# Mutating a minibinder against a UBP-type domain

The target is a UBP-type domain-containing protein from Rhabditida, possibly a single domain of it: MISVISGQMSHSDQPGPSCLSTGNENIKPPLFAVHPLPSCPHLETIQSVPETGIDARTPCRFCPNVGENWICLTCYTVHCSRHVNGHGPAHFAGSGHPMALSLADLSVWCYACDSYVHNDCMTPAKRAAHISKFGCDVGE

The starting design is a helical minibinder of 83 residues: SEEKRRIFREIIITIIHKLNMGYKPENEEEYLALKKRLLEILSSPKSLKEKIKELRELLPKIKESPFFGDEARFLEKALDKLQ

The site on the target includes a loop from Lys28 to Pro36, strand residues Ser107 and Tyr116, and a helical stretch from Thr123 to Phe134. All structures and outcomes here are computed predictions about the interface, untested by experiment. Each candidate carries mutations of the template, the best binder so far, and is compared with it.

## The binder's helices and connecting loop

What does p.Arg6Lys/p.Tyr23Arg/p.Phe74Ile do to the starting design? It is expected to hurt. Two aromatic rings go, from a loop and from helix 4, but neither design can be placed reliably on the target, so contacts offer no explanation.

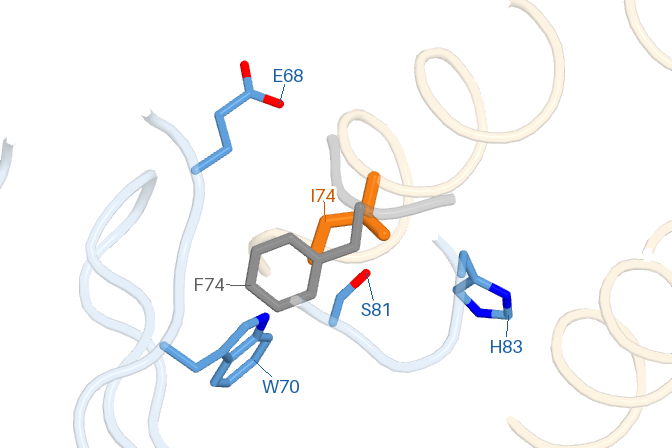
p.Phe74Ile, with the old binder overlaid on the new pose, the old side chain gray, the new one orange and target Glu68, Trp70, Ser81 and His83 blue. In every panel, a dashed line is a polar contact in that particular model; the text counts only contacts that most of the models share.

How does the conservative set p.Arg5Lys/p.Leu39Ile/p.Leu75Ile fare? The predicted effect is negative. These swaps in helices 1, 2 and 4 preserve charge and hydrophobicity, and the binder's placement stays uncertain.

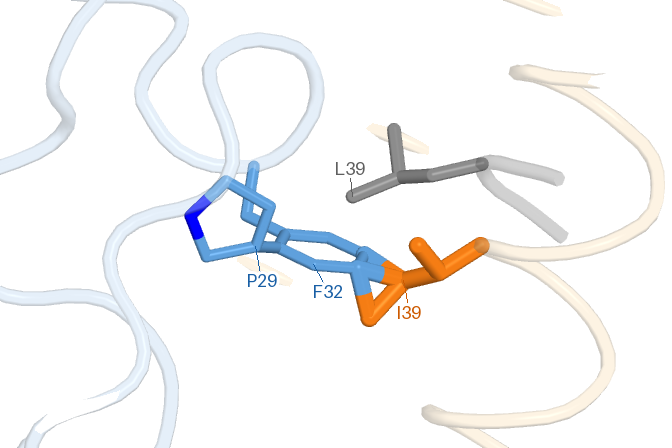
p.Leu39Ile near target Pro29 and Phe32, with the old binder overlaid on the new pose.

What about p.Arg6Trp/p.Ile7Val/p.Glu71Asn? This candidate is also expected to hurt. Helices 1 and 4 each lose a charge and position 7 shrinks, with no dependable pose to interpret.

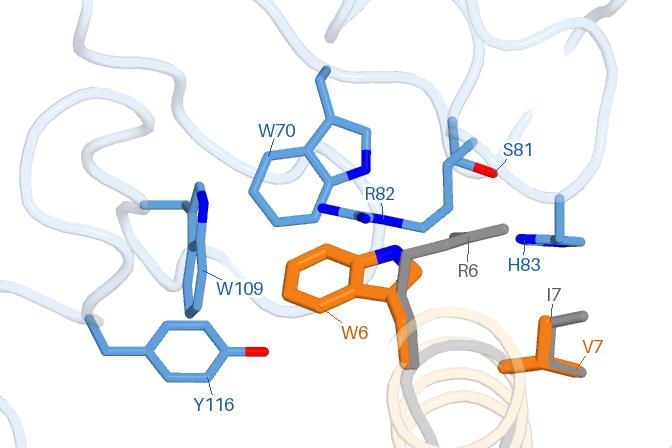
p.Arg6Trp/p.Ile7Val near target Trp70, Trp109 and Tyr116, with the old binder overlaid on the new pose.

What happens with p.Asp70Asn? The predicted effect is neutral. Turning this helix 4 acid into an amide leaves the pose unresolved, and the starting design remains the template.

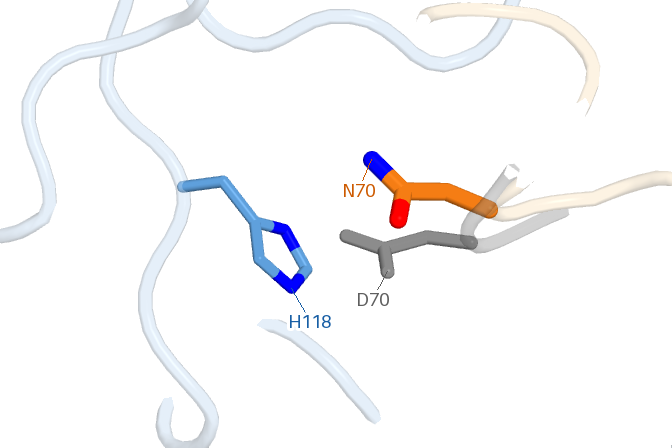
p.Asp70Asn beside target His118.

And p.His17Phe/p.Asp70Gln/p.Phe74Trp? It is expected to help greatly and becomes the template. A well-defined pose appears, with binder Phe17 in helix 1 resting against target Glu68, Ala104 and Asp105. In helix 4, Trp74 lies against target Thr123, Lys126, Arg127, His130 and Val138, while Gln70 grazes target His118, Asp120 and Thr123. A broad indole ring plausibly suits the long lysine and arginine side chains there, although the three mutations arrive together and none can take sole credit.

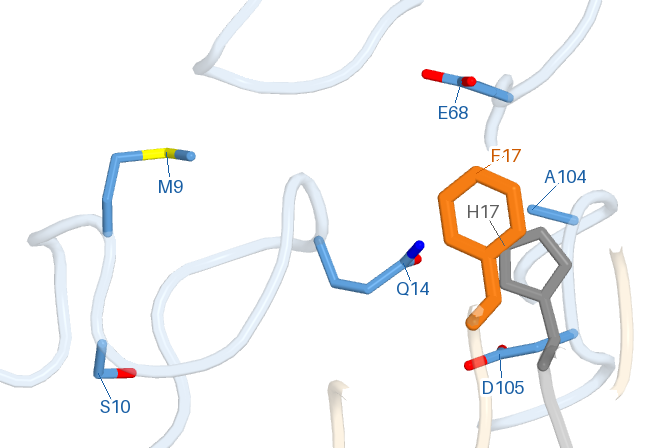
p.His17Phe with target Glu68, Ala104 and Asp105.

## The target's helical stretch

What follows from p.Ile11Glu? The predicted effect is strongly negative. Ile11, in helix 1, packs against target Phe134, and with glutamate the binder has no reliable placement. The likely cause is the cost of burying a charge against a nonpolar ring.

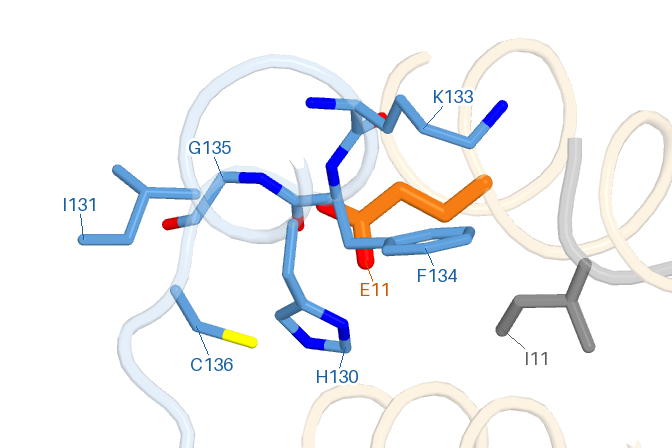
p.Ile11Glu, overlaid on the template's pose, near target His130, Lys133 and Phe134.

How does p.Glu10Asp/p.Glu71Asp/p.Trp74Phe compare? It is expected to hurt badly. In the template, binder Glu10 and Glu71 form salt bridges with target Lys133 and Lys126 respectively, whereas the candidate has no trustworthy pose. Shorter acids may fail to reach the lysines, and phenylalanine may cover too little of the tryptophan's patch, but these effects cannot be separated.

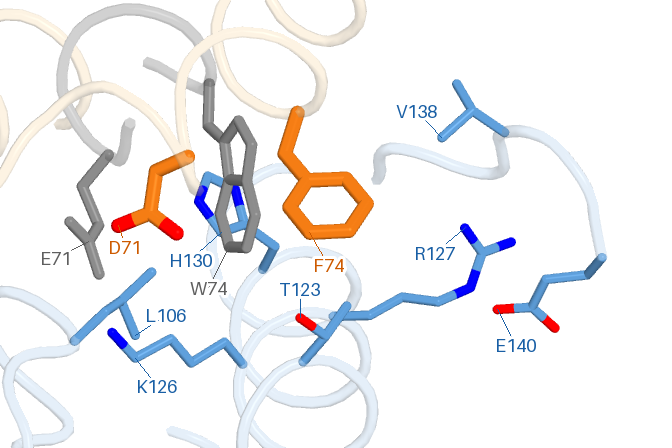
p.Glu71Asp/p.Trp74Phe with target Thr123, Lys126, Arg127 and His130.

## The target's strands and neighboring loops

What does p.Met21Ala do near the end of helix 1? Its predicted effect is large and positive, making this the new template. Methionine lies against target Ser107 and Tyr116, whereas alanine only brushes Val34, Asp105 and Tyr116.

Binder Phe67 now reaches target Ser107, and binder Glu30 gains a salt bridge with target Lys28. In exchange, binder Phe17 leaves target Asp105, and binder Asn27 loses its hydrogen bond to the backbone of target Leu31. A smaller side chain may let the surrounding interface settle better.

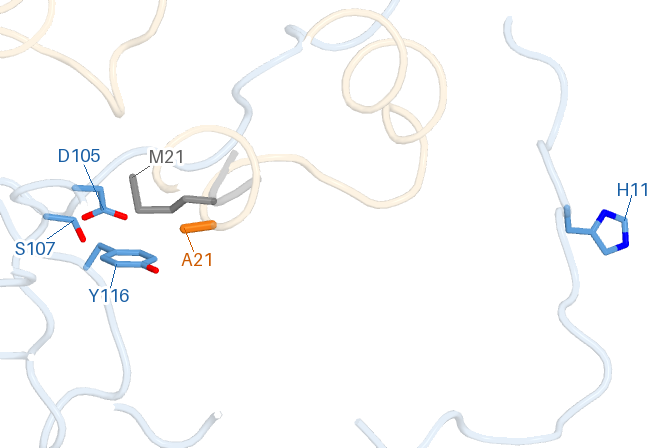
p.Met21Ala with target Asp105, Ser107 and Tyr116.

What about p.Ser65Glu, in the loop before helix 4? This is expected to hurt severely. Serine sits against target Phe32, while glutamate finds no lasting contact, perhaps being too large and charged for that spot. The pose shifts, breaking the backbone hydrogen bond from binder Gly22 to target Val34, the packing of binder Lys24 on target Ala33, and the Glu30 salt bridge.

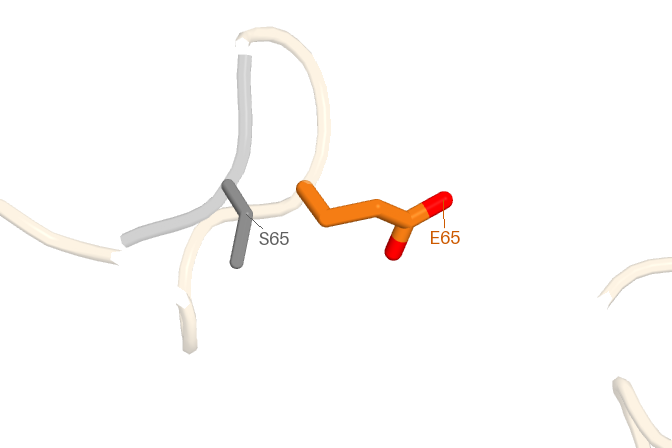
p.Ser65Glu, with the old binder overlaid on the new pose and no target residue close enough to draw.

How does the same loop respond to p.Phe67Tyr? A strongly negative effect is predicted. Tyrosine keeps the ring's contacts with target Val34, Pro36 and Tyr116 but loses Ser107. Binder Phe17 regains target Asp105, yet the binder's Gly22 hydrogen bond and Glu30 salt bridge disappear. The patch seems to have little room for an added hydroxyl.

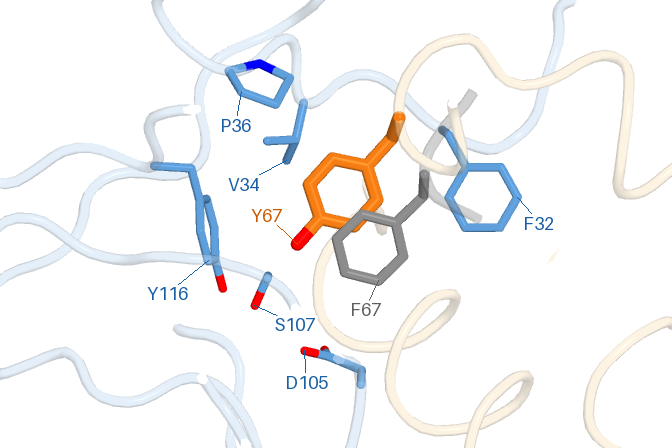
p.Phe67Tyr among target Val34, Pro36, Ser107 and Tyr116.

What comes of p.Lys18Phe/p.Asn27Ile/p.Lys81His? The combination is expected to hurt greatly. Binder Lys18 packs against target Asp105 and donates a hydrogen bond to its backbone, a bond that a phenyl ring cannot supply. The candidate adopts a different pose, where Phe18 and Ile27 make no persistent contact and His81 skims target Phe134 and Gly135. The lost bond may contribute, though it is not tested alone.

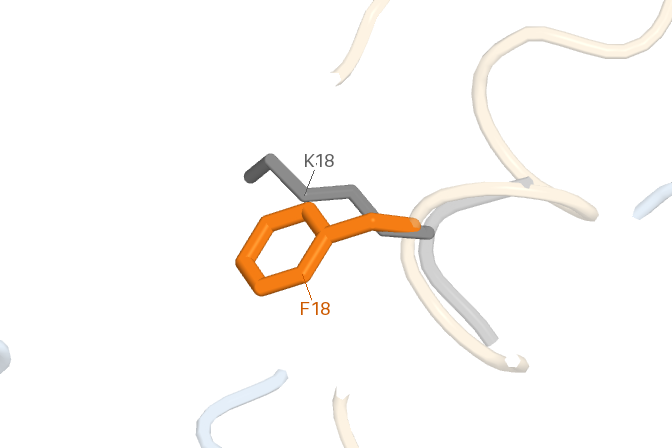
p.Lys18Phe, with the old binder overlaid on the new pose and no target residue within drawing range.

And p.Arg6Phe/p.Leu19Tyr/p.Tyr31Phe? Here the predicted effect is sharply negative, and the pose becomes uncertain. Binder Arg6 and Tyr31 have only glancing contacts, with target Lys133 and Leu31, while Leu19 nestles against target Phe32. That makes the bulkier Tyr19 a reasonable but unproven suspect.

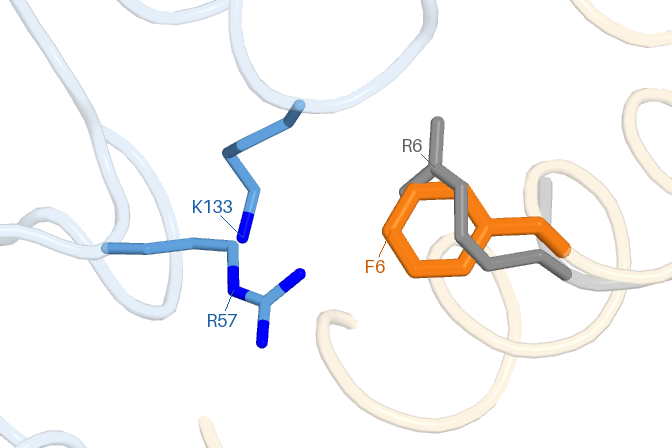
p.Arg6Phe, overlaid on the template's pose, near target Arg57 and Lys133.

## The binder's loop prolines

What does p.Pro45Asn change? It is expected to make little difference, so the template stays. Neither residue steadily contacts the target, which probably explains the tolerance.

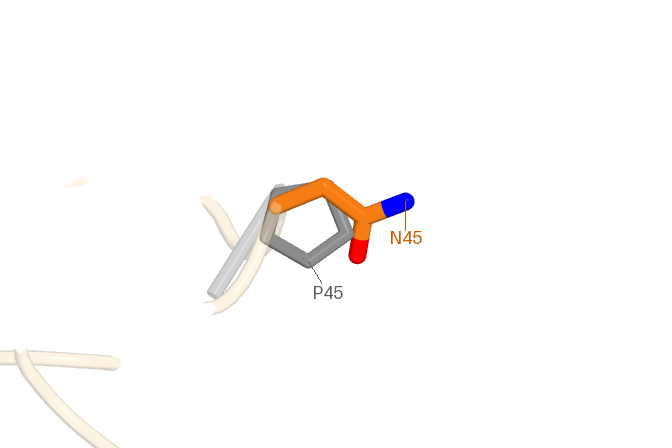
p.Pro45Asn, with no target residue near enough to show.

What does p.Pro66Trp change? Its predicted effect is negative. Proline rests on target His35, but tryptophan holds no stable contact despite its size. Next door, binder Phe67 loses target Ser107 and Tyr116, and binder Gln70 loses a hydrogen bond to target Thr123, although Phe17 regains target Asp105. Proline's rigidity may help position these neighbors.

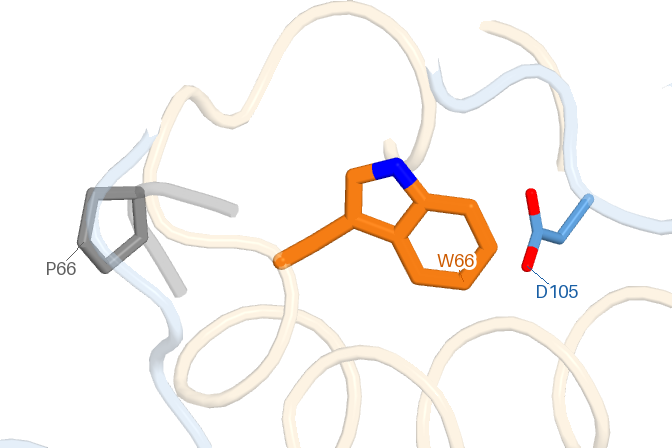
p.Pro66Trp near target Asp105, with the old binder overlaid on the new pose.

## The target's tail and the Glu68 patch

How does p.Lys77Trp fare in helix 4? It is expected to hurt substantially. Lysine lightly touches target Val138, Gly139 and Glu140, and with tryptophan no reliable pose remains. A flexible, positive side chain may suit this acidic chain end better than a bulky ring does.

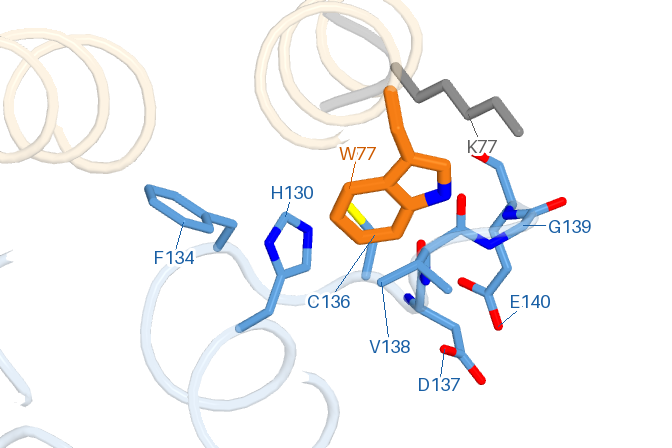
p.Lys77Trp, overlaid on the template's pose, near target Val138, Gly139 and Glu140.

What happens when p.Phe17His restores the original residue? The predicted effect is roughly neutral, and the template keeps Phe17. Histidine still lies against target Glu68 and Ala104 and adds a hydrogen bond to target Asp13. In a shifted pose, binder Ile13 and Asn27 engage target Ile5 and Pro29, while the binder's Gly22 hydrogen bond and Glu30 salt bridge go. These changes appear to balance, suggesting that phenylalanine is dispensable in this template.

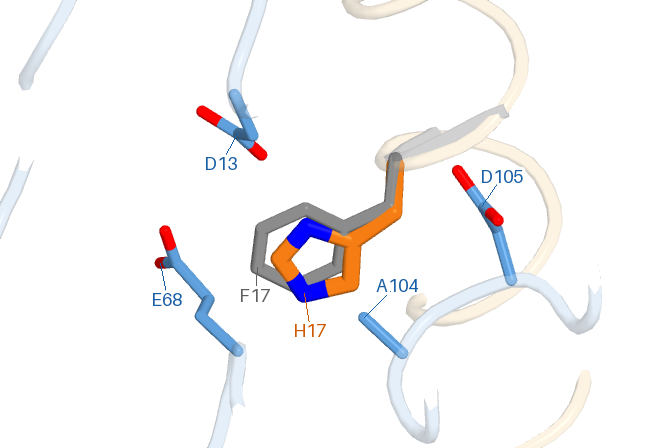
p.Phe17His near target Asp13, Glu68 and Ala104, with the old binder overlaid on the new pose.

What about p.Lys77Val? A large negative effect is predicted. Valine meets target Cys136, but in a different pose. Since small and large replacements both fare poorly, losing lysine's charge or flexibility is a likelier cause than bulk alone, though its faint contacts do not settle the matter.

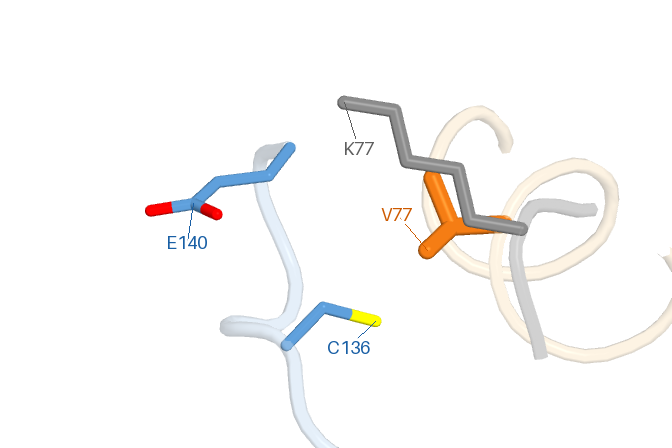
p.Lys77Val near target Cys136 and Glu140, with the old binder overlaid on the new pose.

## The whole interface

The best design carries p.His17Phe/p.Met21Ala/p.Asp70Gln/p.Phe74Trp, and its confidently predicted interface is far better than the start's: SEEKRRIFREIIITIIFKLNAGYKPENEEEYLALKKRLLEILSSPKSLKEKIKELRELLPKIKESPFFGQEARWLEKALDKLQ

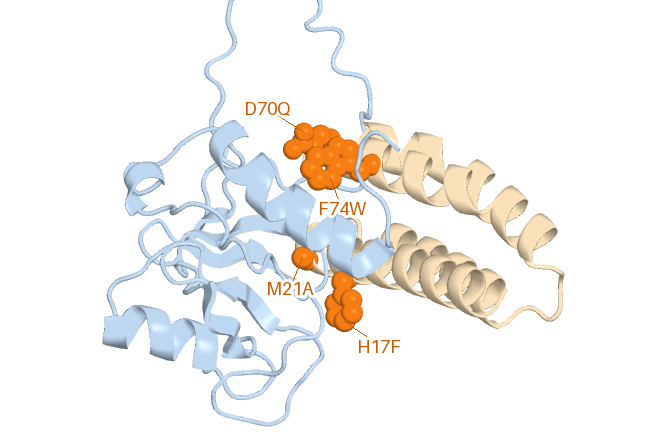
The final complex, with the target pale blue, the binder pale orange and the side chains that differ from the start as orange spheres.

Along the target's helix, the predictions favor nonpolar binder residues around Phe134, supplied by Ile7, Ile11, Leu75 and Ala78. They also favor keeping binder Trp74, Glu10 and Glu71 together, with the ring spread across the helix and the acids paired with target Lys133 and Lys126.

Along the target's loops and strands, the preferred binder has a small Ala21, a compact Ser65, a rigid Pro66 and the plain aromatic ring of Phe67. Binder Leu19 adds packing, Lys18 and Gly22 hydrogen-bond to the target backbone, and Glu30 pairs with target Lys28. Position 17 accepts phenylalanine or histidine.

The predictions argue against glutamate at binder positions 11 and 65, methionine at 21, tryptophan at 66, tyrosine at 67, and hydrophobic replacements for Lys77.